# Fitting a minibinder to a bacterial nucleotidyltransferase domain

The surface that the binder covered was made of a helix rich in aromatic and aliphatic side chains, a neighboring strand, and the loops and short helical stretches around them, with several acidic residues among them. It belonged to a bacterial polymerase beta nucleotidyltransferase domain-containing protein, and the binder was a 63-residue minibinder of three helices. All structures and binding outcomes here were predicted by computation, and none was measured in an experiment.

Target sequence: MITVQDTISNISLLRRQRLKKAQIVLRRLKSILVEKYDVDRIILIGSFSDPDRFGFHSDIDLCVGGLPDSVYFKAVGELLLEAGDFNIDIIPFEDATSAMKEKILSGKVIYEKRQNLSKKIKSRNYIRA

Starting binder: SEELDKYRKYLETLSLEELEEHKKVAEYHRRIIEKYGLNPDRYNRMMKVFLEVDKEKREANGQ

Predicted starting complex, target first:
């Protein structure tokens, strides 16, 4: 018979397995955005940026710089197919609301072009955390 | 209407995989605007570009 302790252990295992799947999917999404769409920056936001908060229903949410409007939904379509059962949100930096700015500042930068880093050093020397 | 009939006929030309992509993009489009309170006009224009480019690609490739 399954005990309460066994039930808790099984839930923990399933969350870790889903986190590992999400990490694999994230690498694929990043590859598409960088290699095919030549984006400037990708910030991982939300619960996925903190493994302790990642749940069964957590989405993969990205704030993306350098994705032109003309190809936005083309890129999203490819990403949705790669994401399988994961919900994904792709938010252009220009659409960041005040609430999104706080999530972006606490997010994890997972990609940034070296040219962007050079420009930051020359004009303004910080990324708001 | 005539616009819906044209779109419906276009969808009938798609493979199952292409239909799945269009379904996912359409659901995403509605969800993302509502969830983040985004500007519908801008996202509707981006969606129109997606549909127009996809249509042009198919006309050039097949028929």
């Amino acid at each position: 018979m399954i005990t309460v302790q066994d039930t808790i252990s099984n839930i923990s295992l399933l969350r870790r397995q889903r986190l590992k799947k999400a990490q694999i999917v994230l690498r694929r999404l990043k590859s598409i955005l960088v290699e095919k769409y030549d984006v400037d920056r990708i910030i991982l936001i939300g619960s996925f940026s903190d493994p302790d908060r990642f749940g069964f229903h957590s989405d993969i949410d990205l704030c993306v710089g350098g994705l032109p409007d003309s190809v936005y939904f083309k890129a999203v379509g490819e990403l949705l197919l790669e994401a399988g059962d994961f919900n994904i949100d792709i938010i252009p930096f220009e659409d960041a609301t005040s609430a999104m700015k706080e999530k972006i500042l606490s997010g994890k930068v997972i990609y940034e072009k070296r040219q962007n880093l050079s420009k930051k050093i020359k004009s303004r020397n910080y990324i708001r955390a | 209407s005539e616009e819906l009939d044209k779109y419906r006929k276009y969808l009938e030309t798609l493979s199952l995989e292409e239909l799945e992509e269009h379904k996912k993009v359409a659901e995403y489009h509605r969800r993302i605007i509502e969830k983040y309170g985004l500007n519908p006009d801008r996202y509707n224009r981006m969606m129109k570009v997606f549909l127009e480019v996809d249509k042009e690609k198919r006309e050039a490739n097949g028929q």

In the starting model, the binder's second helix ran across target F73, G77 and L80 and on to the strand carrying D89 and I91. Its third helix faced target D69, Y72 and F73. Each round made one mutation in the running best, which at first was this starting design.

## The target helix around F73

Round 1 changed V to I at position 25, in the binder's second helix, and predicted binding improved. The valine had rested against target F73, whereas the isoleucine reached G77. Glycine has no side chain and can leave a hollow on a helix face, so the extra carbon of isoleucine plausibly gave a closer fit. The gain came even though binder E21 lost contact with target G77, and binder K24 with target L80 and L81. I25 was carried forward.

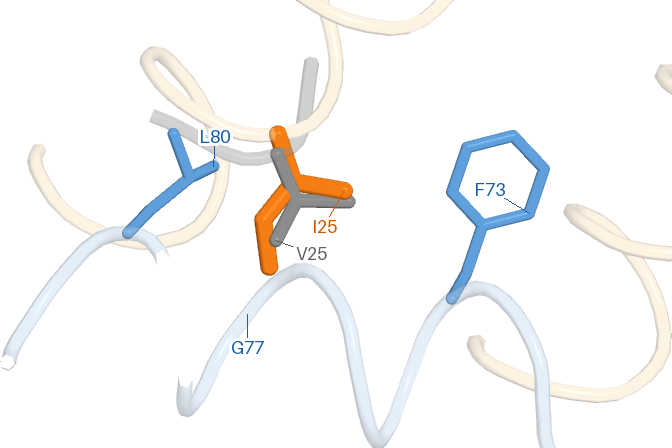
V to I at binder position 25, with the old side chain in gray, the new one in orange, and target F73, G77 and L80 in blue. In every panel, a dashed line is a polar contact in that particular model; the description keeps to bonds found in a majority of the models.

Round 2 changed M to L at position 46, in the third helix, and the mutation was predicted to enhance affinity. Methionine had touched target D69, Y72 and F73, while leucine kept only D69 and F73. The binder also shifted on the target. In its first helix, E3 gained hydrogen bonds to target S70 and K6 settled against the same serine, while binder Y28 lost its contacts with target Y72 and F73.

Leucine is shorter and less flexible than methionine and sits well in a helix. The benefit may have come from the new seating as much as from the local fit. L46 joined I25 in the running best.

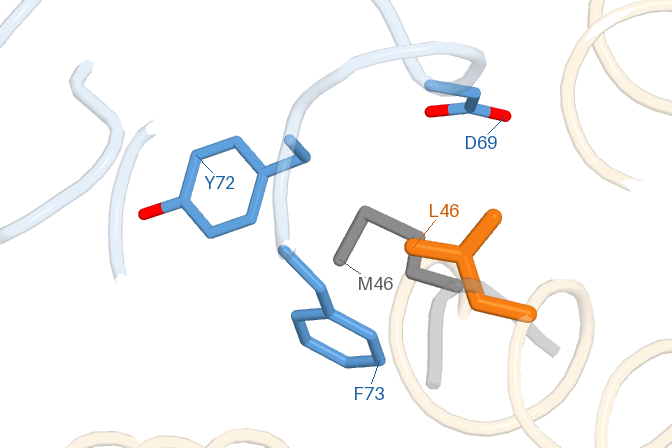
M to L at binder position 46, beside target D69, Y72 and F73.

## The aspartates D89 and D69

Round 3 changed I to M at position 32, in the second helix. Computationally, this variant bound comparably to the running best. Isoleucine had lain against target D89, and the longer methionine kept that contact while extending to I91. Nearby, binder L38 lost its contact with target P92, so the gain and the loss may have cancelled. I32 stayed.

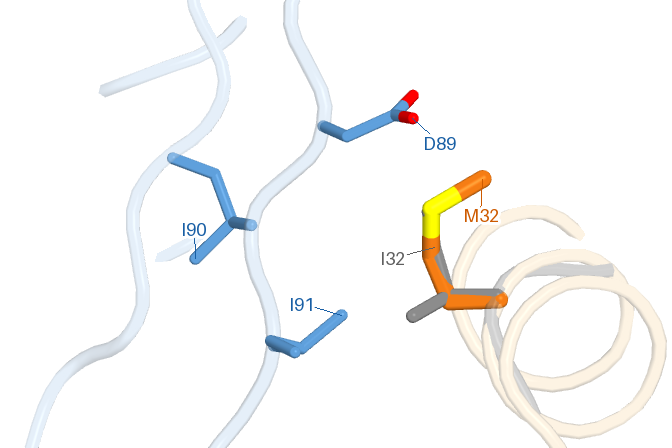
I to M at binder position 32, with target D89, I90 and I91.

Round 4 changed R to K at position 45, in the third helix, and modelled affinity came out even with the running best. Both side chains formed a salt bridge with target D69. Lysine supplied the same positive charge through a different end group, and R45 was retained.

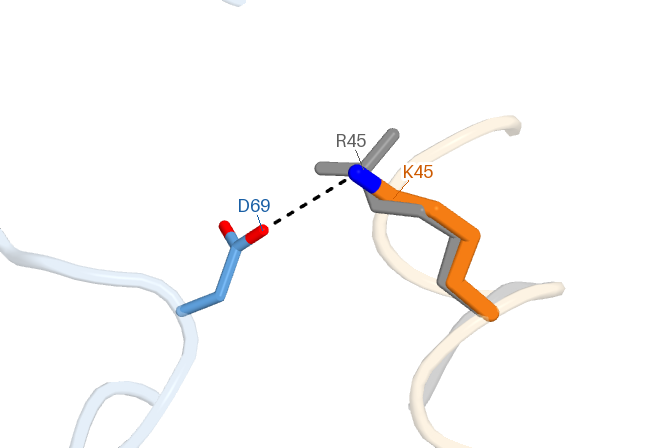
R to K at binder position 45, near target D69.

Round 5 changed I to Y at position 32, giving a weaker predicted binder than the running best. Tyrosine kept the contact with target D89, added I90 and hydrogen-bonded to the backbone of I88. Binder H29 and L46 also gained contacts with target Y72. However, binder Y28 lost both its contact with target V76 and its hydrogen bond to the backbone of I90.

Positions 28 and 32 lay one helical turn apart, so the rigid ring probably crowded Y28 in a way that flexible methionine had not. New contacts were no guarantee of a better interface, and the mutation was dropped.

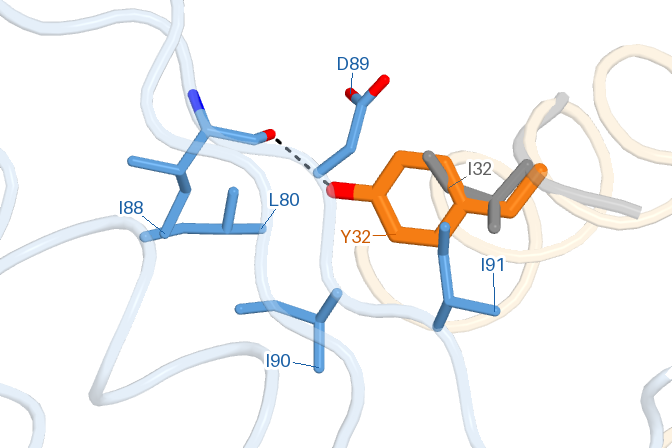
I to Y at binder position 32, with target L80, I88, D89, I90 and I91.

Round 6 changed R to Q at position 45, which left predicted binding about as it was. The neutral glutamine gave up the salt bridge with target D69 and found no lasting partner, while binder Y43 gained a contact with target F73. Together with the lysine result, this suggested that the bridge contributed little, as is common when water competes for charged groups. R45 remained in place.

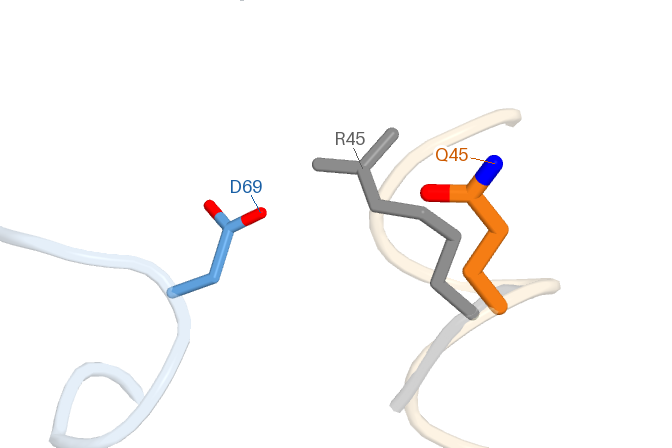
R to Q at binder position 45, shown with target D69.

Round 7 changed L to I at position 46, and predicted binding deteriorated sharply. Isoleucine kept target D69 and F73 and added Y72. Binder Y43 and M47 gained contacts with target F73, while binder N39 stopped resting against target D95.

These contacts did not explain so large a loss. Isoleucine branches at the carbon next to the backbone, unlike leucine or methionine, and bulk there may have hindered the seating of the third helix. The running best kept L46.

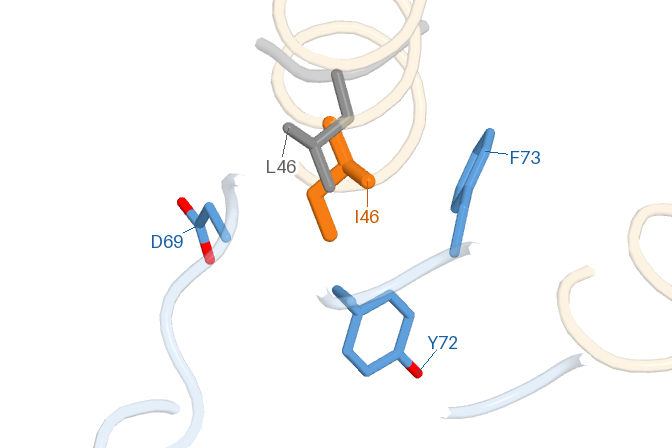
L to I at binder position 46, with target D69, Y72 and F73.

## The binder's loop and the rim of the interface

Round 8 changed L to Y at position 38, in the loop between the second and third helices, and the mutation was predicted to lower affinity. Leucine had nestled among target I91, P92, D95 and A96. Tyrosine kept P92 and D95 and reached M100, but lost I91 and A96. Binder H29 also parted from target P92, although binder Y43 gained target F73. The ring seemed too large to sit where leucine had, and it was not kept.

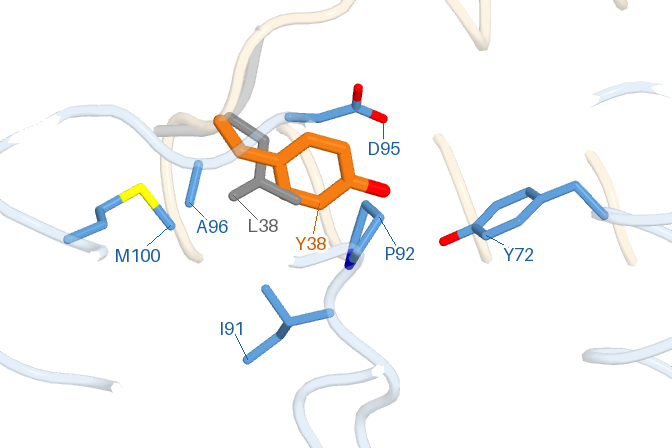
L to Y at binder position 38, among target Y72, I91, P92, D95, A96 and M100.

Round 9 changed K to N at position 6, in the first helix. In the computation, the variant bound about as well as the running best. Lysine had leaned on target S70, which the shorter asparagine only grazed. That peripheral contact appeared to matter little, and K6 stayed.

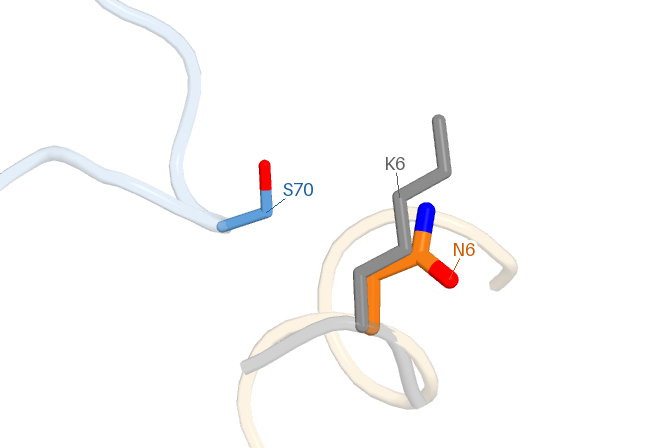
K to N at binder position 6, next to target S70.

Round 10 changed L to Q at position 46, and computed affinity came out level with the running best. Glutamine stayed against target F73 and replaced leucine's contact with D69 by a hydrogen bond to that residue's backbone. Binder Y7 and Y43 gained contacts with F73. In exchange, binder R42 lost its links to target L67 and Y72, and binder R45 lost its salt bridge.

Position 46 thus tolerated a polar side chain far better than an isomer of leucine, which pointed to shape over hydrophobicity. Leucine and glutamine both stayed clear of target Y72, whereas the less favorable methionine and isoleucine touched it, though this did not establish a cause. L46 was retained.

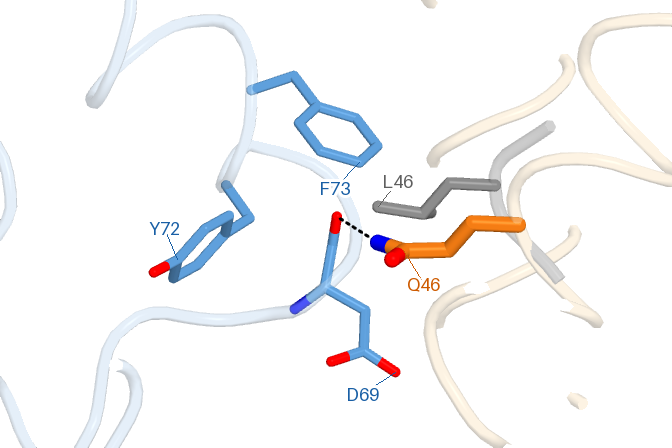
L to Q at binder position 46, facing target D69, Y72 and F73.

Round 11 changed Y to W at position 7, in the first helix, giving a binder predicted to be about equally effective. The larger ring kept tyrosine's contact with target S70 and stretched to F73, but binder H22 lost its own contact with F73. One side chain had apparently just taken over from another, and Y7 stayed.

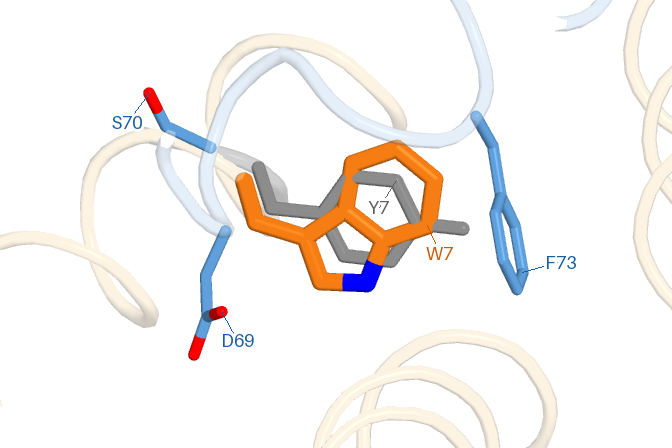
Y to W at binder position 7, with target D69, S70 and F73.

Round 12 changed K to F at position 35, near the end of the second helix, and left modelled binding essentially unchanged. Lysine had formed a salt bridge with target D89, while phenylalanine made no persistent contact with the target. As at position 45, a charge pair appeared dispensable. The running best kept K35.

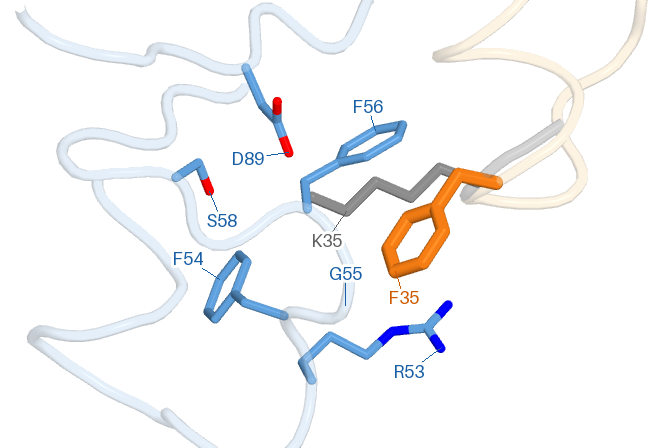
K to F at binder position 35, with target residues including F54, F56, S58 and D89.

## The patch around P92 and D95

Round 13 changed L to K at position 38, and predicted binding deteriorated greatly. Where leucine had fitted against target I91, P92, D95 and A96, lysine only brushed I91, P92 and D95. The adjacent binder residue N39 lost its backbone-to-backbone hydrogen bond with D95. New contacts from binder H29 and L46 to target Y72 did not compensate.

A positive charge near an aspartate might have looked attractive, but no salt bridge formed. A long, charged side chain probably could not settle on this largely nonpolar patch and so disturbed the loop. The mutation was discarded.

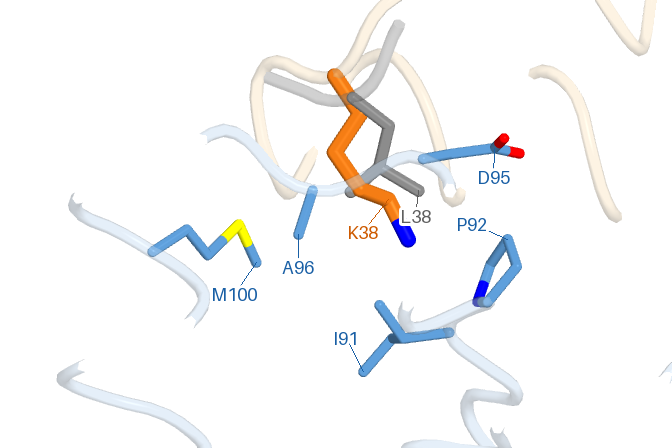
L to K at binder position 38, with target I91, P92, D95, A96 and M100.

Round 14 changed L to N at position 38, a mutation predicted to preserve affinity. Of leucine's partners, asparagine kept only target D95, but no contacts were lost elsewhere. Leucine's nonpolar contacts were therefore not essential. Across the variants, the site seemed to accept a compact, uncharged residue that left its neighbors undisturbed. L38 remained.

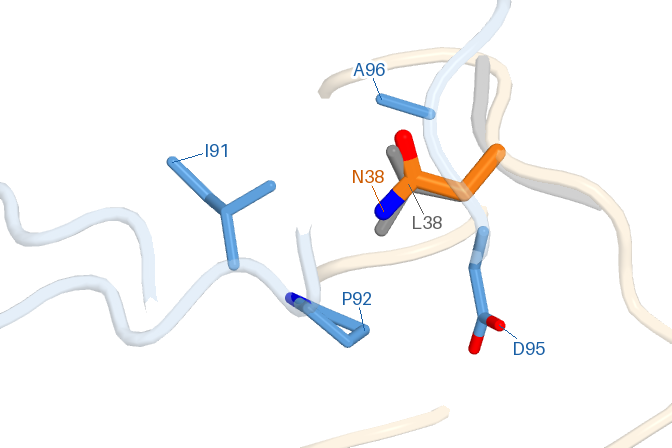
L to N at binder position 38, beside target I91, P92, D95 and A96.

## The binder's first and second helices

Round 15 changed E to N at position 3, in the first helix, and the variant was computed to bind comparably to the running best. Glutamate had hydrogen-bonded to both the backbone and the side chain of target S70. Asparagine kept the side-chain bond and lay against the serine, so a neutral polar group seemed sufficient. E3 stayed.

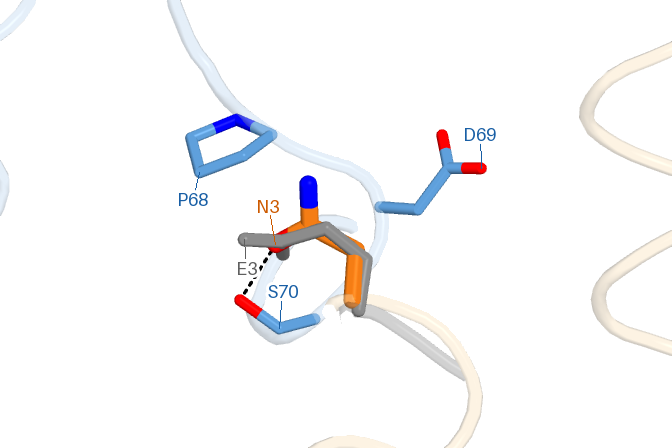
E to N at binder position 3, near target P68, D69 and S70.

Round 16 changed A to M at position 26, in the second helix, and expected affinity came out even. Alanine had already touched target F73, and methionine did so without finding another partner. There was apparently room for a longer side chain but no reward for it, and A26 was kept.

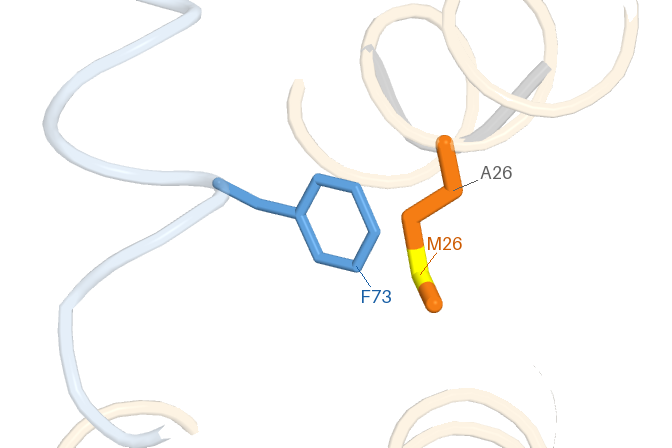
A to M at binder position 26, with target F73.

Round 17 changed K to R at position 35, giving a predicted binder about as effective as the running best. Arginine reproduced lysine's salt bridge with target D89. Since phenylalanine had done equally well without it, the position seemed permissive. K35 stayed.

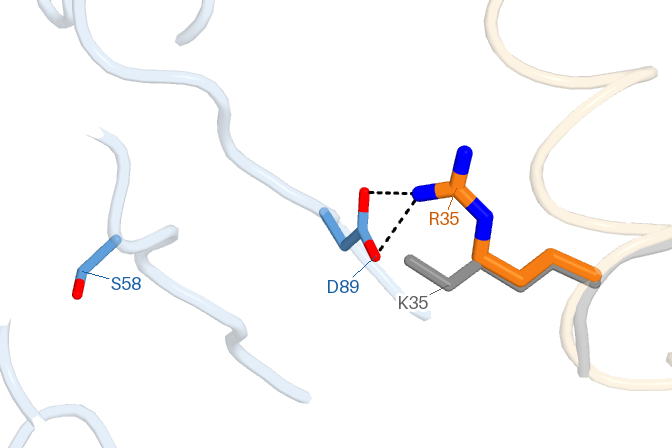
K to R at binder position 35, with target S58 and D89.

Round 18 changed L to H at position 4, in the first helix, and left predicted binding much as it was. Leucine had only skimmed target D69, and histidine had no consistent contact. There had probably been little to lose, and L4 was retained.

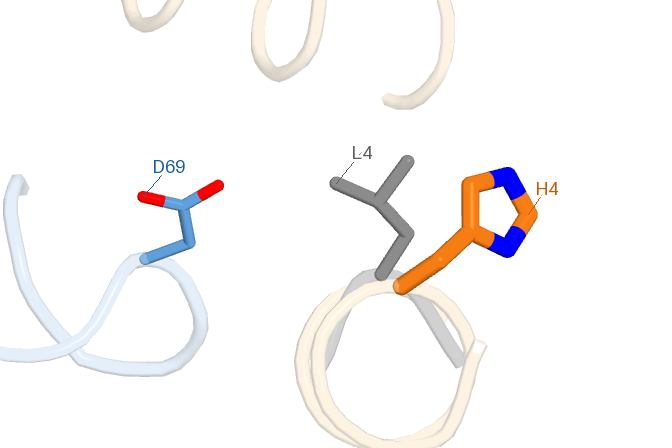
L to H at binder position 4, shown with target D69.

## The whole interface

The best design carried V to I at position 25 and M to L at position 46. It was predicted to bind far better than the starting design, and its interface was modelled with confidence.

Final binder: SEELDKYRKYLETLSLEELEEHKKIAEYHRRIIEKYGLNPDRYNRLMKVFLEVDKEKREANGQ

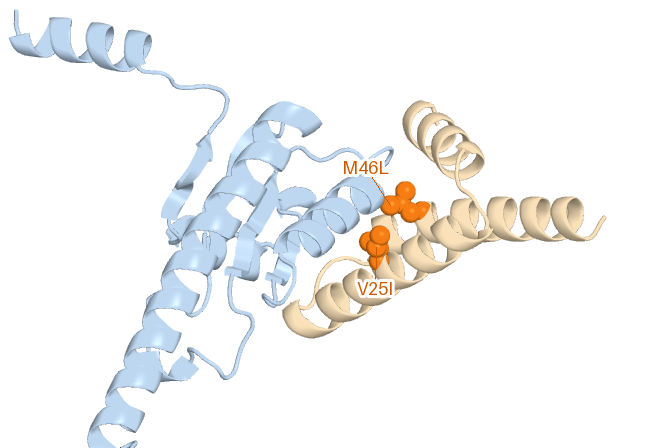
The final complex, with the target in pale blue, the binder in pale orange, and the changed side chains I25 and L46 as orange spheres.

The predictions favored a binder that surrounded target F73 while also holding the strand and the patch around D95. Binder H22, I25, A26, H29 and L46 met F73, and Y28 and Y36 hydrogen-bonded to the strand. Binder N39 bonded to the backbone of target D95, and R42 formed salt bridges with target D69 and D95. Several of these residues were never mutated, so their importance was inferred from contacts alone.

Among the tested positions, the predictions favored isoleucine over valine at 25, leucine or glutamine at 46, isoleucine or methionine at 32, and a compact, neutral leucine or asparagine at 38. Positions 3, 4, 6, 7, 26, 35 and 45 accepted the substitutions tried without gain. The choices to avoid were a bulky tyrosine at 32 or 38 and, above all, isoleucine at 46 or lysine at 38, each of which cost a neighboring binder residue part of its modelled hold on the target.